# Reading an Antibody Interface on 4-Carboxymuconolactone Decarboxylase

## The target and its site

The target is 4-carboxymuconolactone decarboxylase from Rhodobacterales, shown here as a sequence that may be one domain of the protein. Enzymes of this name act in the bacterial breakdown of aromatic compounds.

Target sequence: MSERMKQGMATRRRVLGNAHVDRAEAAKDGFDAPFQEMITEAAWGHVWSRGTITDRERSMLTIALLAGLGNDAELALHVRATANTGASREDVLEALMHVAIYAGVPRANHAIGIAKRTFEEMGAA

The binder is an antibody Fv, a heavy-chain and a light-chain variable domain. Residues are numbered sequentially along each chain, not by an antibody scheme.

Starting template: VH: EVQLQQSGPELVKPGASVKMSCKASGYDFSKSWTHWVKQKPGQGLEWIGYIDHMDDEAKYNEKFKGKATLTSDKSSSTAYMELSSLTSEDSAVYYCARGSSLSYWGQGTLVTVSA VL: DIVMTQSPATLSVTPGDRVSLSCRASQSVEKELHWYRQKSHESPRLLIKYVSESMSGIPSRFSGSGSGSDFTLSINSVEPEDVGVYYCQNSKNFLITFGSGTKLEIK

This is the structural model for those sequences.
């Protein structure tokens, strides 16, 4: 395992949580292993592991992109991940307000619904 | 309606362990979090940690790492806390509560550590 | 850890008084600030969540204000049943800290 791969896996676990990563690793097989290894190195090792901006800031960017692109399940996952990255409920709202301006109010309203449900599950509503 | 029913009082000896329960009803326990709070007699509130029941992952106040262990059973909608290596400093009422705003509280479990 | 400082430690009042309880955080908690009252031998009761959102069944004489690091719980006309210990609580980033409490008592 390369040093970048080790760093990527450590960062992935820090951001998404061990239980999530354990499930993803258990579901991995010969078909998707090359993709999962690439994403662990690229997304987590090369991008998320950079110190130029904080985990908080990366979380806000990720939430805005997922909301704008309509990736509901991944949006919910990353709203939960704010417990690990340090993005606050106010930070999430600010990111989704940007989505309203640059990706449209209906898209942002849908994403706010997902964030509200996710926060309610986390007991933060 | 949301309810948190905690197990009854415990009288235990120093050095022993105790495990208490918090049974939830009226909400989707399996997607929720449970927080635990300590209150010594006549004193304020002290946060112990929480457990995310979806993932069974716990986070702890640093003061309680190694002292408290949080677990859960989704099938019975019950959260558990175990306290180890008990001393007189662990004599307190222990509360479970739902959510980070702690909107619903259990009635408390009194733990008395006595020789 | 975010330290929550409450003042005064004890507040002795006459029924009908307007009172204010102070809570200060060592760093900004944004709007992640909640208020509880605990009566003798009872579990704490959530009065106000997220600075100013009153819980169902809480009398209108209770109100909350503030933001960032400075917060106030106001009781505009204290009644005898309001005696107890009032706690503020931070939940920023899902990490919980409590203030030391303000005891409200009737003269």
């Amino acid at each position: 395992m390369s040093e970048r791969m080790k760093q990527g896996m450590a960062t992935r676990r820090r951001v998404l949580g061990n239980a999530h990563v354990d499930r993803a690793e258990a579901a991995k097989d010969g078909f998707d292993a090359p993709f999962q290894e690439m994403i662990t190195e690229a997304a987590w090792g090369h991008v998320w592991s950079r110190g130029t901006i904080t985990d908080r800031e990366r979380s806000m960017l990720t939430i805005a992109l997922l909301a704008g692109l309509g990736n509901d399940a991944e949006l919910a996952l990353h709203v939960r991940a704010t417990a690990n990255t340090g993005a606050s409920r106010e930070d999430v709202l600010e990111a989704l307000m940007h989505v309203a301006i640059y990706a449209g109010v209906p898209r942002a309203n849908h994403a706010i619904g997902i964030a509200k449900r996710t926060f309610e599950e986390m007991g933060a509503a | 309606e949301v309810q948190l029913q905690q197990s009854g009082p415990e009288l235990v000896k120093p050095g022993a362990s105790v495990k208490m329960s918090c049974k939830a009803s009226g909400y989707d326990f399996s997607k929720s979090w449970t927080h635990w709070v300590k209150q010594k007699p006549g004193q304020g509130l002290e946060w112990i940690g929480y457990i995310d029941h979806m993932d069974d992952e716990a986070k702890y106040n640093e003061k309680f790492k190694g002292k408290a262990t949080l677990t859960s059973d989704k099938s019975s909608s019950t959260a558990y806390m175990e306290l180890s290596s008990l001393t007189s400093e662990d004599s307190a009422v222990y509360y479970c509560a739902r959510g980070s705003s702690l909107s619903y509280w259990g009635q408390g479990t009194l733990v008395t550590v006595s020789a | 850890d975010i330290v929550m400082t409450q003042s005064p430690a004890t507040l002795s009042v006459t029924p009908g008084d307007r009172v204010s309880l102070s809570c200060r955080a060592s760093q900004s908690v944004e709007k992640e600030l909640h208020w509880y009252r605990q009566k003798s031998h009872e579990s704490p009761r959530l009065l106000i969540k997220y600075v100013s959102e009153s819980m169902s069944g809480i009398p209108s004489r209770f109100s909350g204000s503030g933001s960032g690091s400075d917060f106030t719980l106001s009781i505009n006309s204290v009644e005898p049943e309001d005696v107890g210990v009032y706690y503020c609580q931070n939940s920023k980033n899902f990490l919980i800290t409590f203030g030391s409490g303000t005891k409200l008592e009737i003269k």

The site combines three stretches of the target: Arg13 to Arg23, Arg80 to Asp91, and the C-terminal end from Phe119 to Ala125. It mixes basic residues (Arg23, Arg80, Arg89), acidic ones (Glu90, Asp91, Glu120, Glu121) and a nonpolar patch around Ala83, Phe119 and Met122. All the structures and binding outcomes described here are computed; none has been measured.

## CDR-H1 and CDR-H3 at the C-terminal end

The first variant carries heavy-chain Trp33Tyr in CDR-H1, with Gly99Tyr and Ser100Ala in CDR-H3. It is predicted to impair binding, so the template stays as it is. Heavy-chain Trp33 packs against target Ala83 and Met122, whereas Tyr33 keeps only Met122. Tyr99 gains a hydrogen bond to target Glu120, and light-chain Glu32 loses its salt bridge with target Arg89. Ala100 keeps its backbone pairing with target Gly123 but, lacking a hydroxyl, probably gives up the extra bond that Ser100 makes there.

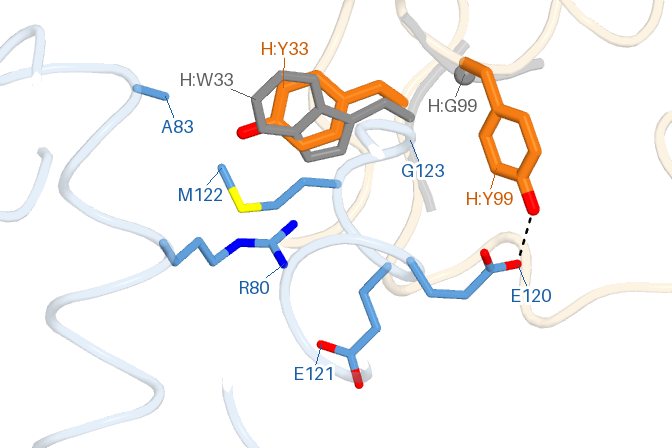
Close-up of heavy-chain Trp33Tyr and Gly99Tyr, old side chains gray and new ones orange, with target residues including Ala83, Glu120 and Met122 in blue. These views use one predicted model apiece and draw its polar contacts as dashes; the text counts only contacts that most of the models share.

The next variant pairs heavy-chain Lys31Glu in CDR-H1 with light-chain Asn93His in CDR-L3. Predicted binding is much weaker, and the template is kept. Lys31 forms a salt bridge with target Glu121 and a backbone hydrogen bond to target Arg80, while Asn93 packs on target Gly86. The model settles on no reliable placement for the variant, so its new contacts cannot be read. One likely factor is charge: Glu31 would face Glu121 with repulsion instead of attraction.

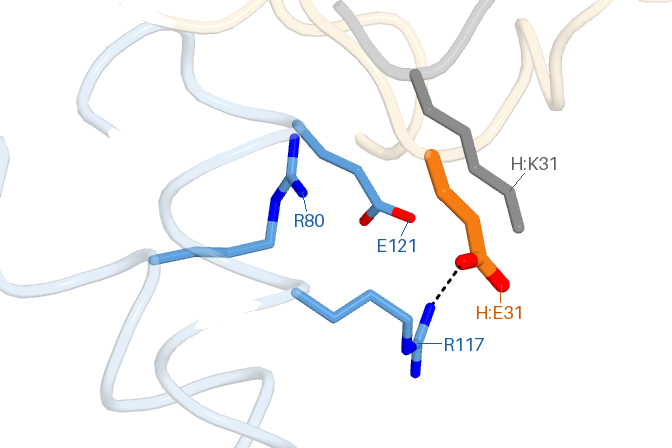
Close-up of heavy-chain Lys31Glu with target Arg80, Arg117 and Glu121.

## CDR-H2 and its neighbors

Three substitutions come together here: heavy-chain Asp55Arg and Glu57Leu in CDR-H2, and light-chain Tyr50Asp in CDR-L2. The variant is less likely to bind, by the model, and none is kept. Asp55 holds target Arg23 in a salt bridge; Arg55 turns to target Arg80 and Asn84, probably because its positive charge no longer suits Arg23. Leu57 loses hydrogen bonds to the backbone of target Asn18 and Ala19, touching Gly17 instead. Asp50 does gain a salt bridge with target Arg89, but loses the Tyr50 bond to the Ala124 backbone.

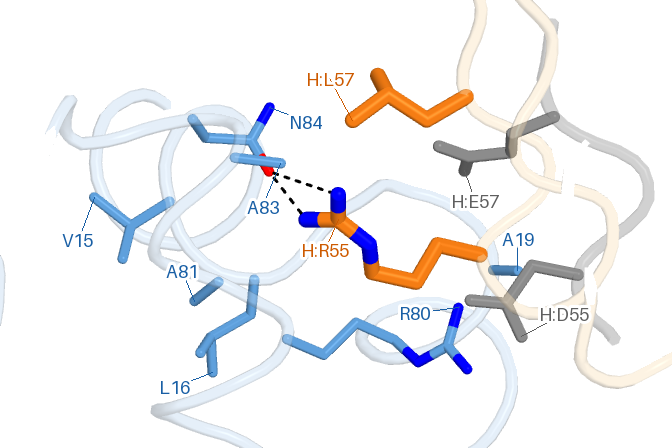
Close-up of heavy-chain Asp55Arg and Glu57Leu with target residues including Ala19, Arg80 and Asn84.

Heavy-chain Trp33Tyr and Gly99Tyr return in the next variant, now with light-chain Glu30Gly in CDR-L1. It is expected to be a weaker binder than the unchanged template. Tyr33 packs on target Arg80 and Met122 but not Ala83, and Tyr99 packs on Gly123. Glu30 bonds to target Ser88 and packs on Glu90, despite sitting near the like charges of Glu90 and Asp91. Gly30, with no side chain, presumably cannot replace those contacts. The salt bridge from light-chain Glu32 to target Arg89 is lost as well.

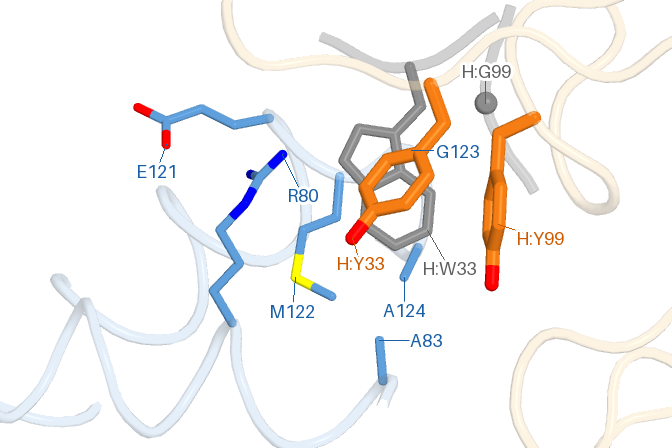
Close-up of heavy-chain Trp33Tyr and Gly99Tyr with target residues including Arg80, Met122 and Gly123.

Another variant changes the same three positions in CDR-H2 and CDR-L2: heavy-chain Asp55Glu and Glu57Arg, with light-chain Tyr50Ser. It is predicted to improve binding, and all three substitutions enter the template. Glu55 keeps the salt bridge with target Arg23 and adds hydrogen bonds to the backbone of Ala19 and His20, perhaps because it is longer than Asp while carrying the same charge. Arg57 now bonds to target Asn84, a partner that heavy-chain Lys59 gives up. Ser50 makes no steady contact. Elsewhere, heavy-chain Ser32 and Trp33 gain bonds to the Met122 backbone, and Arg98 to that of Glu120. The individual contributions cannot be separated.

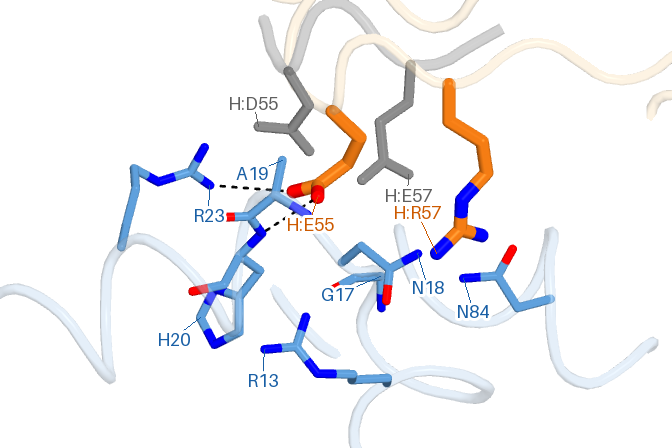
Close-up of heavy-chain Asp55Glu and Glu57Arg with target residues including Ala19, His20, Arg23 and Asn84.

Next come heavy-chain Glu55Asp, which restores the starting residue, and Gly99Ala in CDR-H3. Predicted binding is weaker, and the template retains Glu55 and Gly99. Asp55 still touches target Ala19 but loses His20 and the salt bridge with Arg23, probably because its side chain is shorter. Ala99 packs on target Gly123, yet the bonds from heavy-chain Ser32 and Trp33 to Met122 disappear, so the blame may be shared.

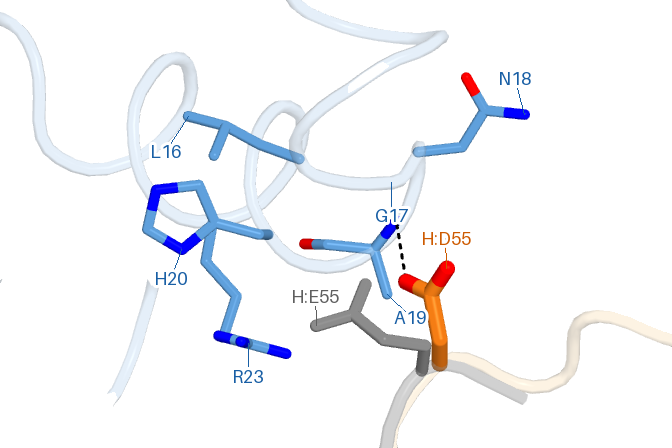
Close-up of heavy-chain Glu55Asp with target residues including Ala19, His20 and Arg23.

## The third loops of both chains

This variant joins heavy-chain Arg98His in CDR-H3 to light-chain Phe94Trp in CDR-L3. By the model it is less likely to bind, and the template is unchanged. Trp94 keeps every contact of Phe94, with target Ala83, Phe119, Met122 and Ala124, and adds Arg89. His98, however, loses the hydrogen bond to the Glu120 backbone, and light-chain Asn93 no longer packs on Gly86. These contacts do not settle which change matters.

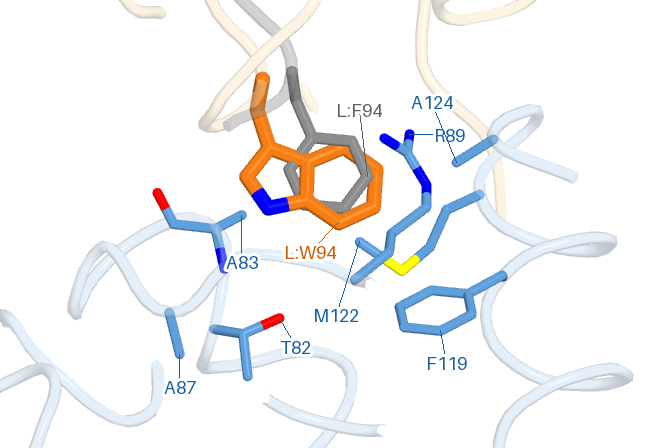
Close-up of light-chain Phe94Trp with target residues including Ala83, Arg89, Phe119 and Met122.

Heavy-chain Ser100Ala is combined next with light-chain Asn93Asp and Phe94Gln. The variant is expected to be a far weaker binder, and nothing carries forward. Ala100 preserves the backbone pairing with target Gly123, and Asp93 only grazes Gly86. Gln94 abandons target Phe119, Met122 and Ala124; its polar side chain probably suits that nonpolar patch less well than an aromatic ring. Salt bridges from heavy-chain Lys31 to Glu121 and from light-chain Glu32 to Arg89 also vanish.

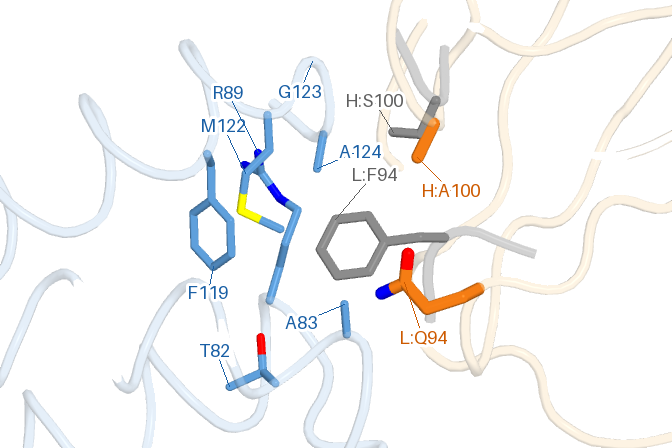
Close-up of light-chain Phe94Gln and heavy-chain Ser100Ala with target residues including Phe119, Met122 and Gly123.

Heavy-chain Ser32Lys and Ser100Gly meet light-chain Ser91Gln in the following variant, which is predicted to impair binding; the template stands. Ser32 bonds to the backbone of target Glu121 and Met122, while Lys32 merely skims the C-terminal end. Gly100 shifts its backbone pairing from Gly123 to Ala124, and Gln91 gains a bond to the Ala124 backbone. Heavy-chain Lys31 loses its contacts with Arg80 and Glu121, a loss in CDR-H1 that may outweigh the light-chain gain.

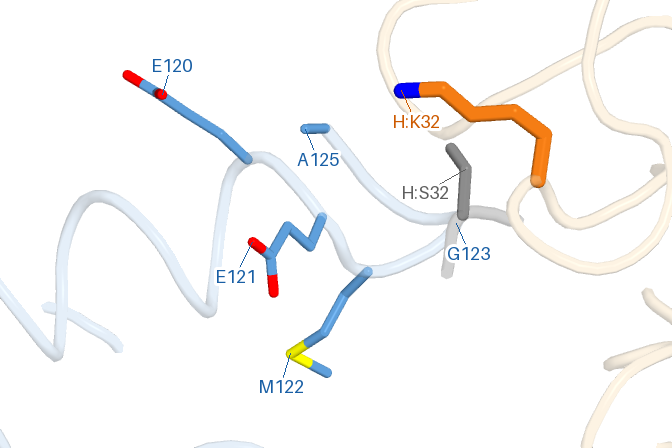
Close-up of heavy-chain Ser32Lys with target residues including Glu120, Glu121 and Met122.

## Across both chains

The next variant has heavy-chain Met54Leu in CDR-H2, Gly99Leu in CDR-H3 and light-chain Ser50Tyr, which restores the starting residue. It is more likely to bind, by the model, and all three substitutions join the template. Leu54 packs on target Arg80 just as Met54 did, and Tyr50 lightly touches Arg89 and Ala125. Leu99 forms backbone pairings with target Gly123, Ala124 and Ala125, which may help offset the loss of Lys31's contacts with Glu121. No single substitution can be credited.

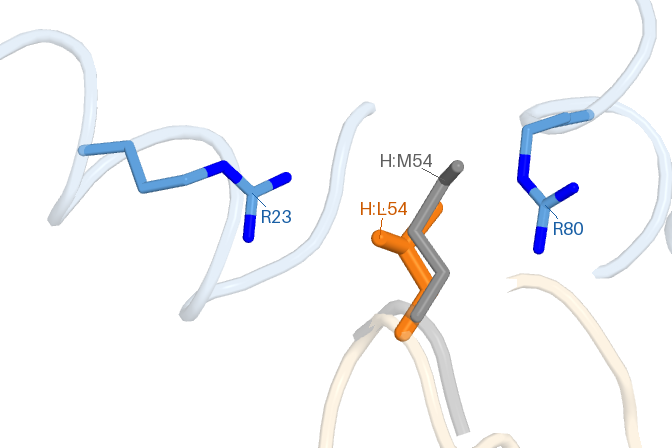
Close-up of heavy-chain Met54Leu with target Arg23 and Arg80.

Heavy-chain Ser32Phe and light-chain Glu30Arg follow. Predicted binding is weaker, and the template keeps Ser32 and Glu30. Phe32 packs on target Glu120 and Glu121 but loses the hydrogen bonds to the backbone of Glu121 and Met122, as expected for a side chain with no polar group. Arg30 still packs on target Glu90, despite the opposite charge now available, but no longer bonds to Ser88.

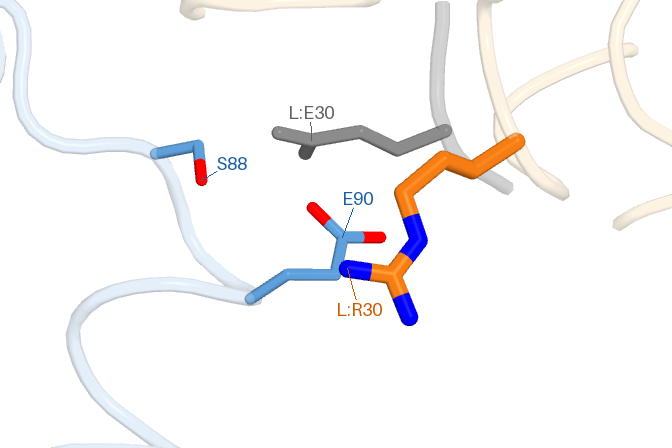
Close-up of light-chain Glu30Arg with target Ser88 and Glu90.

Two heavy-chain substitutions make up the next variant: Trp33Leu in CDR-H1 and Arg98Ile in CDR-H3. It is expected to be a stronger binder, and both are carried forward. Locally, contacts shrink. Trp33 packs on target Ala83, Met122 and Ala124, but Leu33 only on Met122; Arg98 has a salt bridge with Glu120, while Ile98 just brushes Gly123. The whole pose shifts, however, and heavy-chain Arg57 gains hydrogen bonds to the backbone of target Arg13 and Arg14. That new fit may explain the gain, though the contacts do not prove it.

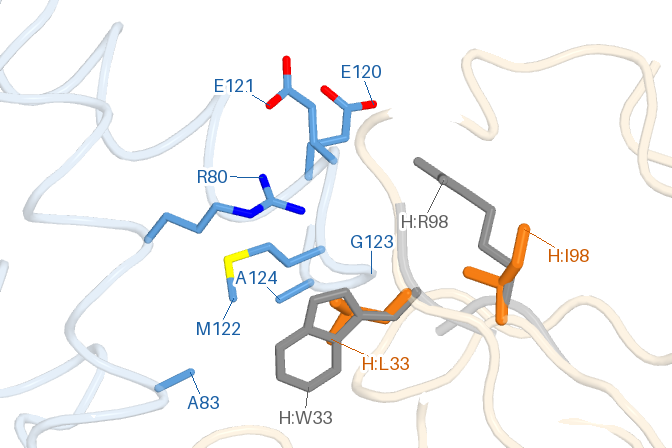
Close-up of heavy-chain Trp33Leu and Arg98Ile with target residues including Ala83, Glu120 and Met122.

This variant brings heavy-chain Lys59Tyr in CDR-H2, Leu99Gly in CDR-H3 and, again, light-chain Glu30Arg. Predicted binding is much weaker, and the template is untouched. Lys59 bonds to target Asn84 and the Ala83 backbone, Leu99 lightly touches Met122 and Gly123, and Glu30 holds Ser88. The model offers no dependable placement afterward, so the contacts cannot say which loss matters most.

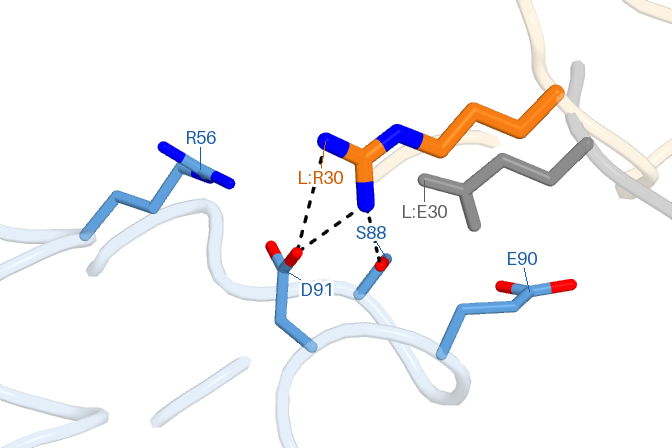
Close-up of light-chain Glu30Arg with target Arg56, Ser88, Glu90 and Asp91.

Heavy-chain Asp56Trp in CDR-H2 is tried with light-chain Phe94Met. The variant is far less likely to bind, by the model, and neither substitution is kept. Trp56, like Asp56, only grazes target Ala19. Met94 holds on to Met122 but loses Phe119 and Ala124, perhaps because it lacks the aromatic ring. Light-chain Asn93 also loses its bonds to the backbone of Gly86 and Ala87.

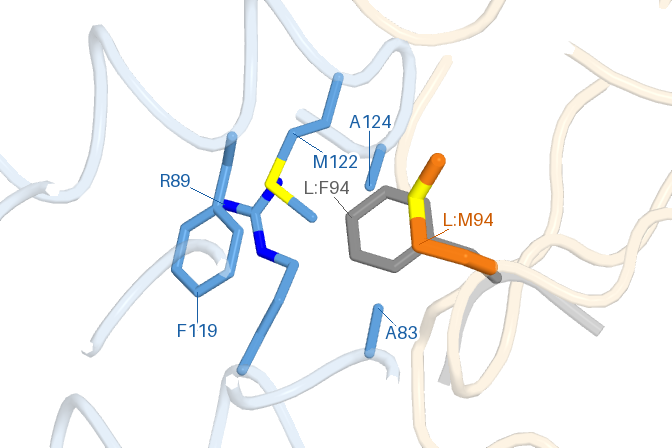
Close-up of light-chain Phe94Met with target residues including Phe119, Met122 and Ala124.

## The best design

The overall best is therefore the template carrying heavy-chain Trp33Leu, Met54Leu, Asp55Glu, Glu57Arg, Arg98Ile and Gly99Leu, with the light chain as it started. It is predicted to bind far more strongly than the starting design.

Best design: VH: EVQLQQSGPELVKPGASVKMSCKASGYDFSKSLTHWVKQKPGQGLEWIGYIDHLEDRAKYNEKFKGKATLTSDKSSSTAYMELSSLTSEDSAVYYCAILSSLSYWGQGTLVTVSA VL: DIVMTQSPATLSVTPGDRVSLSCRASQSVEKELHWYRQKSHESPRLLIKYVSESMSGIPSRFSGSGSGSDFTLSINSVEPEDVGVYYCQNSKNFLITFGSGTKLEIK

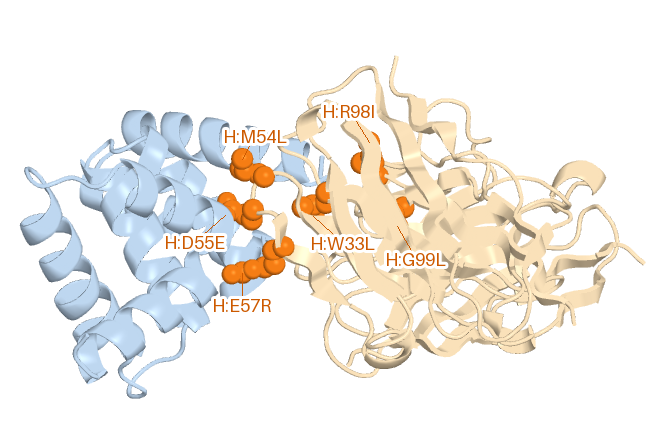
The whole complex, target pale blue and binder pale orange, with the side chains that differ from the start as orange spheres.

## What this target wants from a binder

On the heavy chain, the predictions favor a basic residue at 31, near target Glu121, and a small polar one at 32. Leu is favored at 33, though only alongside Ile98; Tyr33 fares worse in both its combinations. In CDR-H2, Asp52 and Leu54 engage target Arg80, while Arg57 and Lys59 reach Asn84 and nearby backbone. An acid at 55 fares better than Arg, and Glu better than Asp, though always in combination, and Glu55 makes no steady contact in the best model. In CDR-H3, Leu99 is favored over Gly, Ala and Tyr, again with other changes present, and Ser100 over Ala or Gly.

On the light chain, Glu30 outperforms Gly and Arg despite the acids nearby, so charge alone is a poor guide there. Glu32 pairs with target Arg89, and Lys49 with the Ala125 backbone; neither was varied. Asn93 is favored over His and Asp, and Phe94 over Trp, Gln and Met, consistent with an aromatic ring of moderate size against Phe119 and Met122. Position 50 is less clear, since both Ser and Tyr appear in improved variants.

The predictions advise against an acid at heavy-chain 31, a basic residue at 55, and a polar side chain at light-chain 94. Because almost every substitution was tested in company, these remain preferences to test one at a time.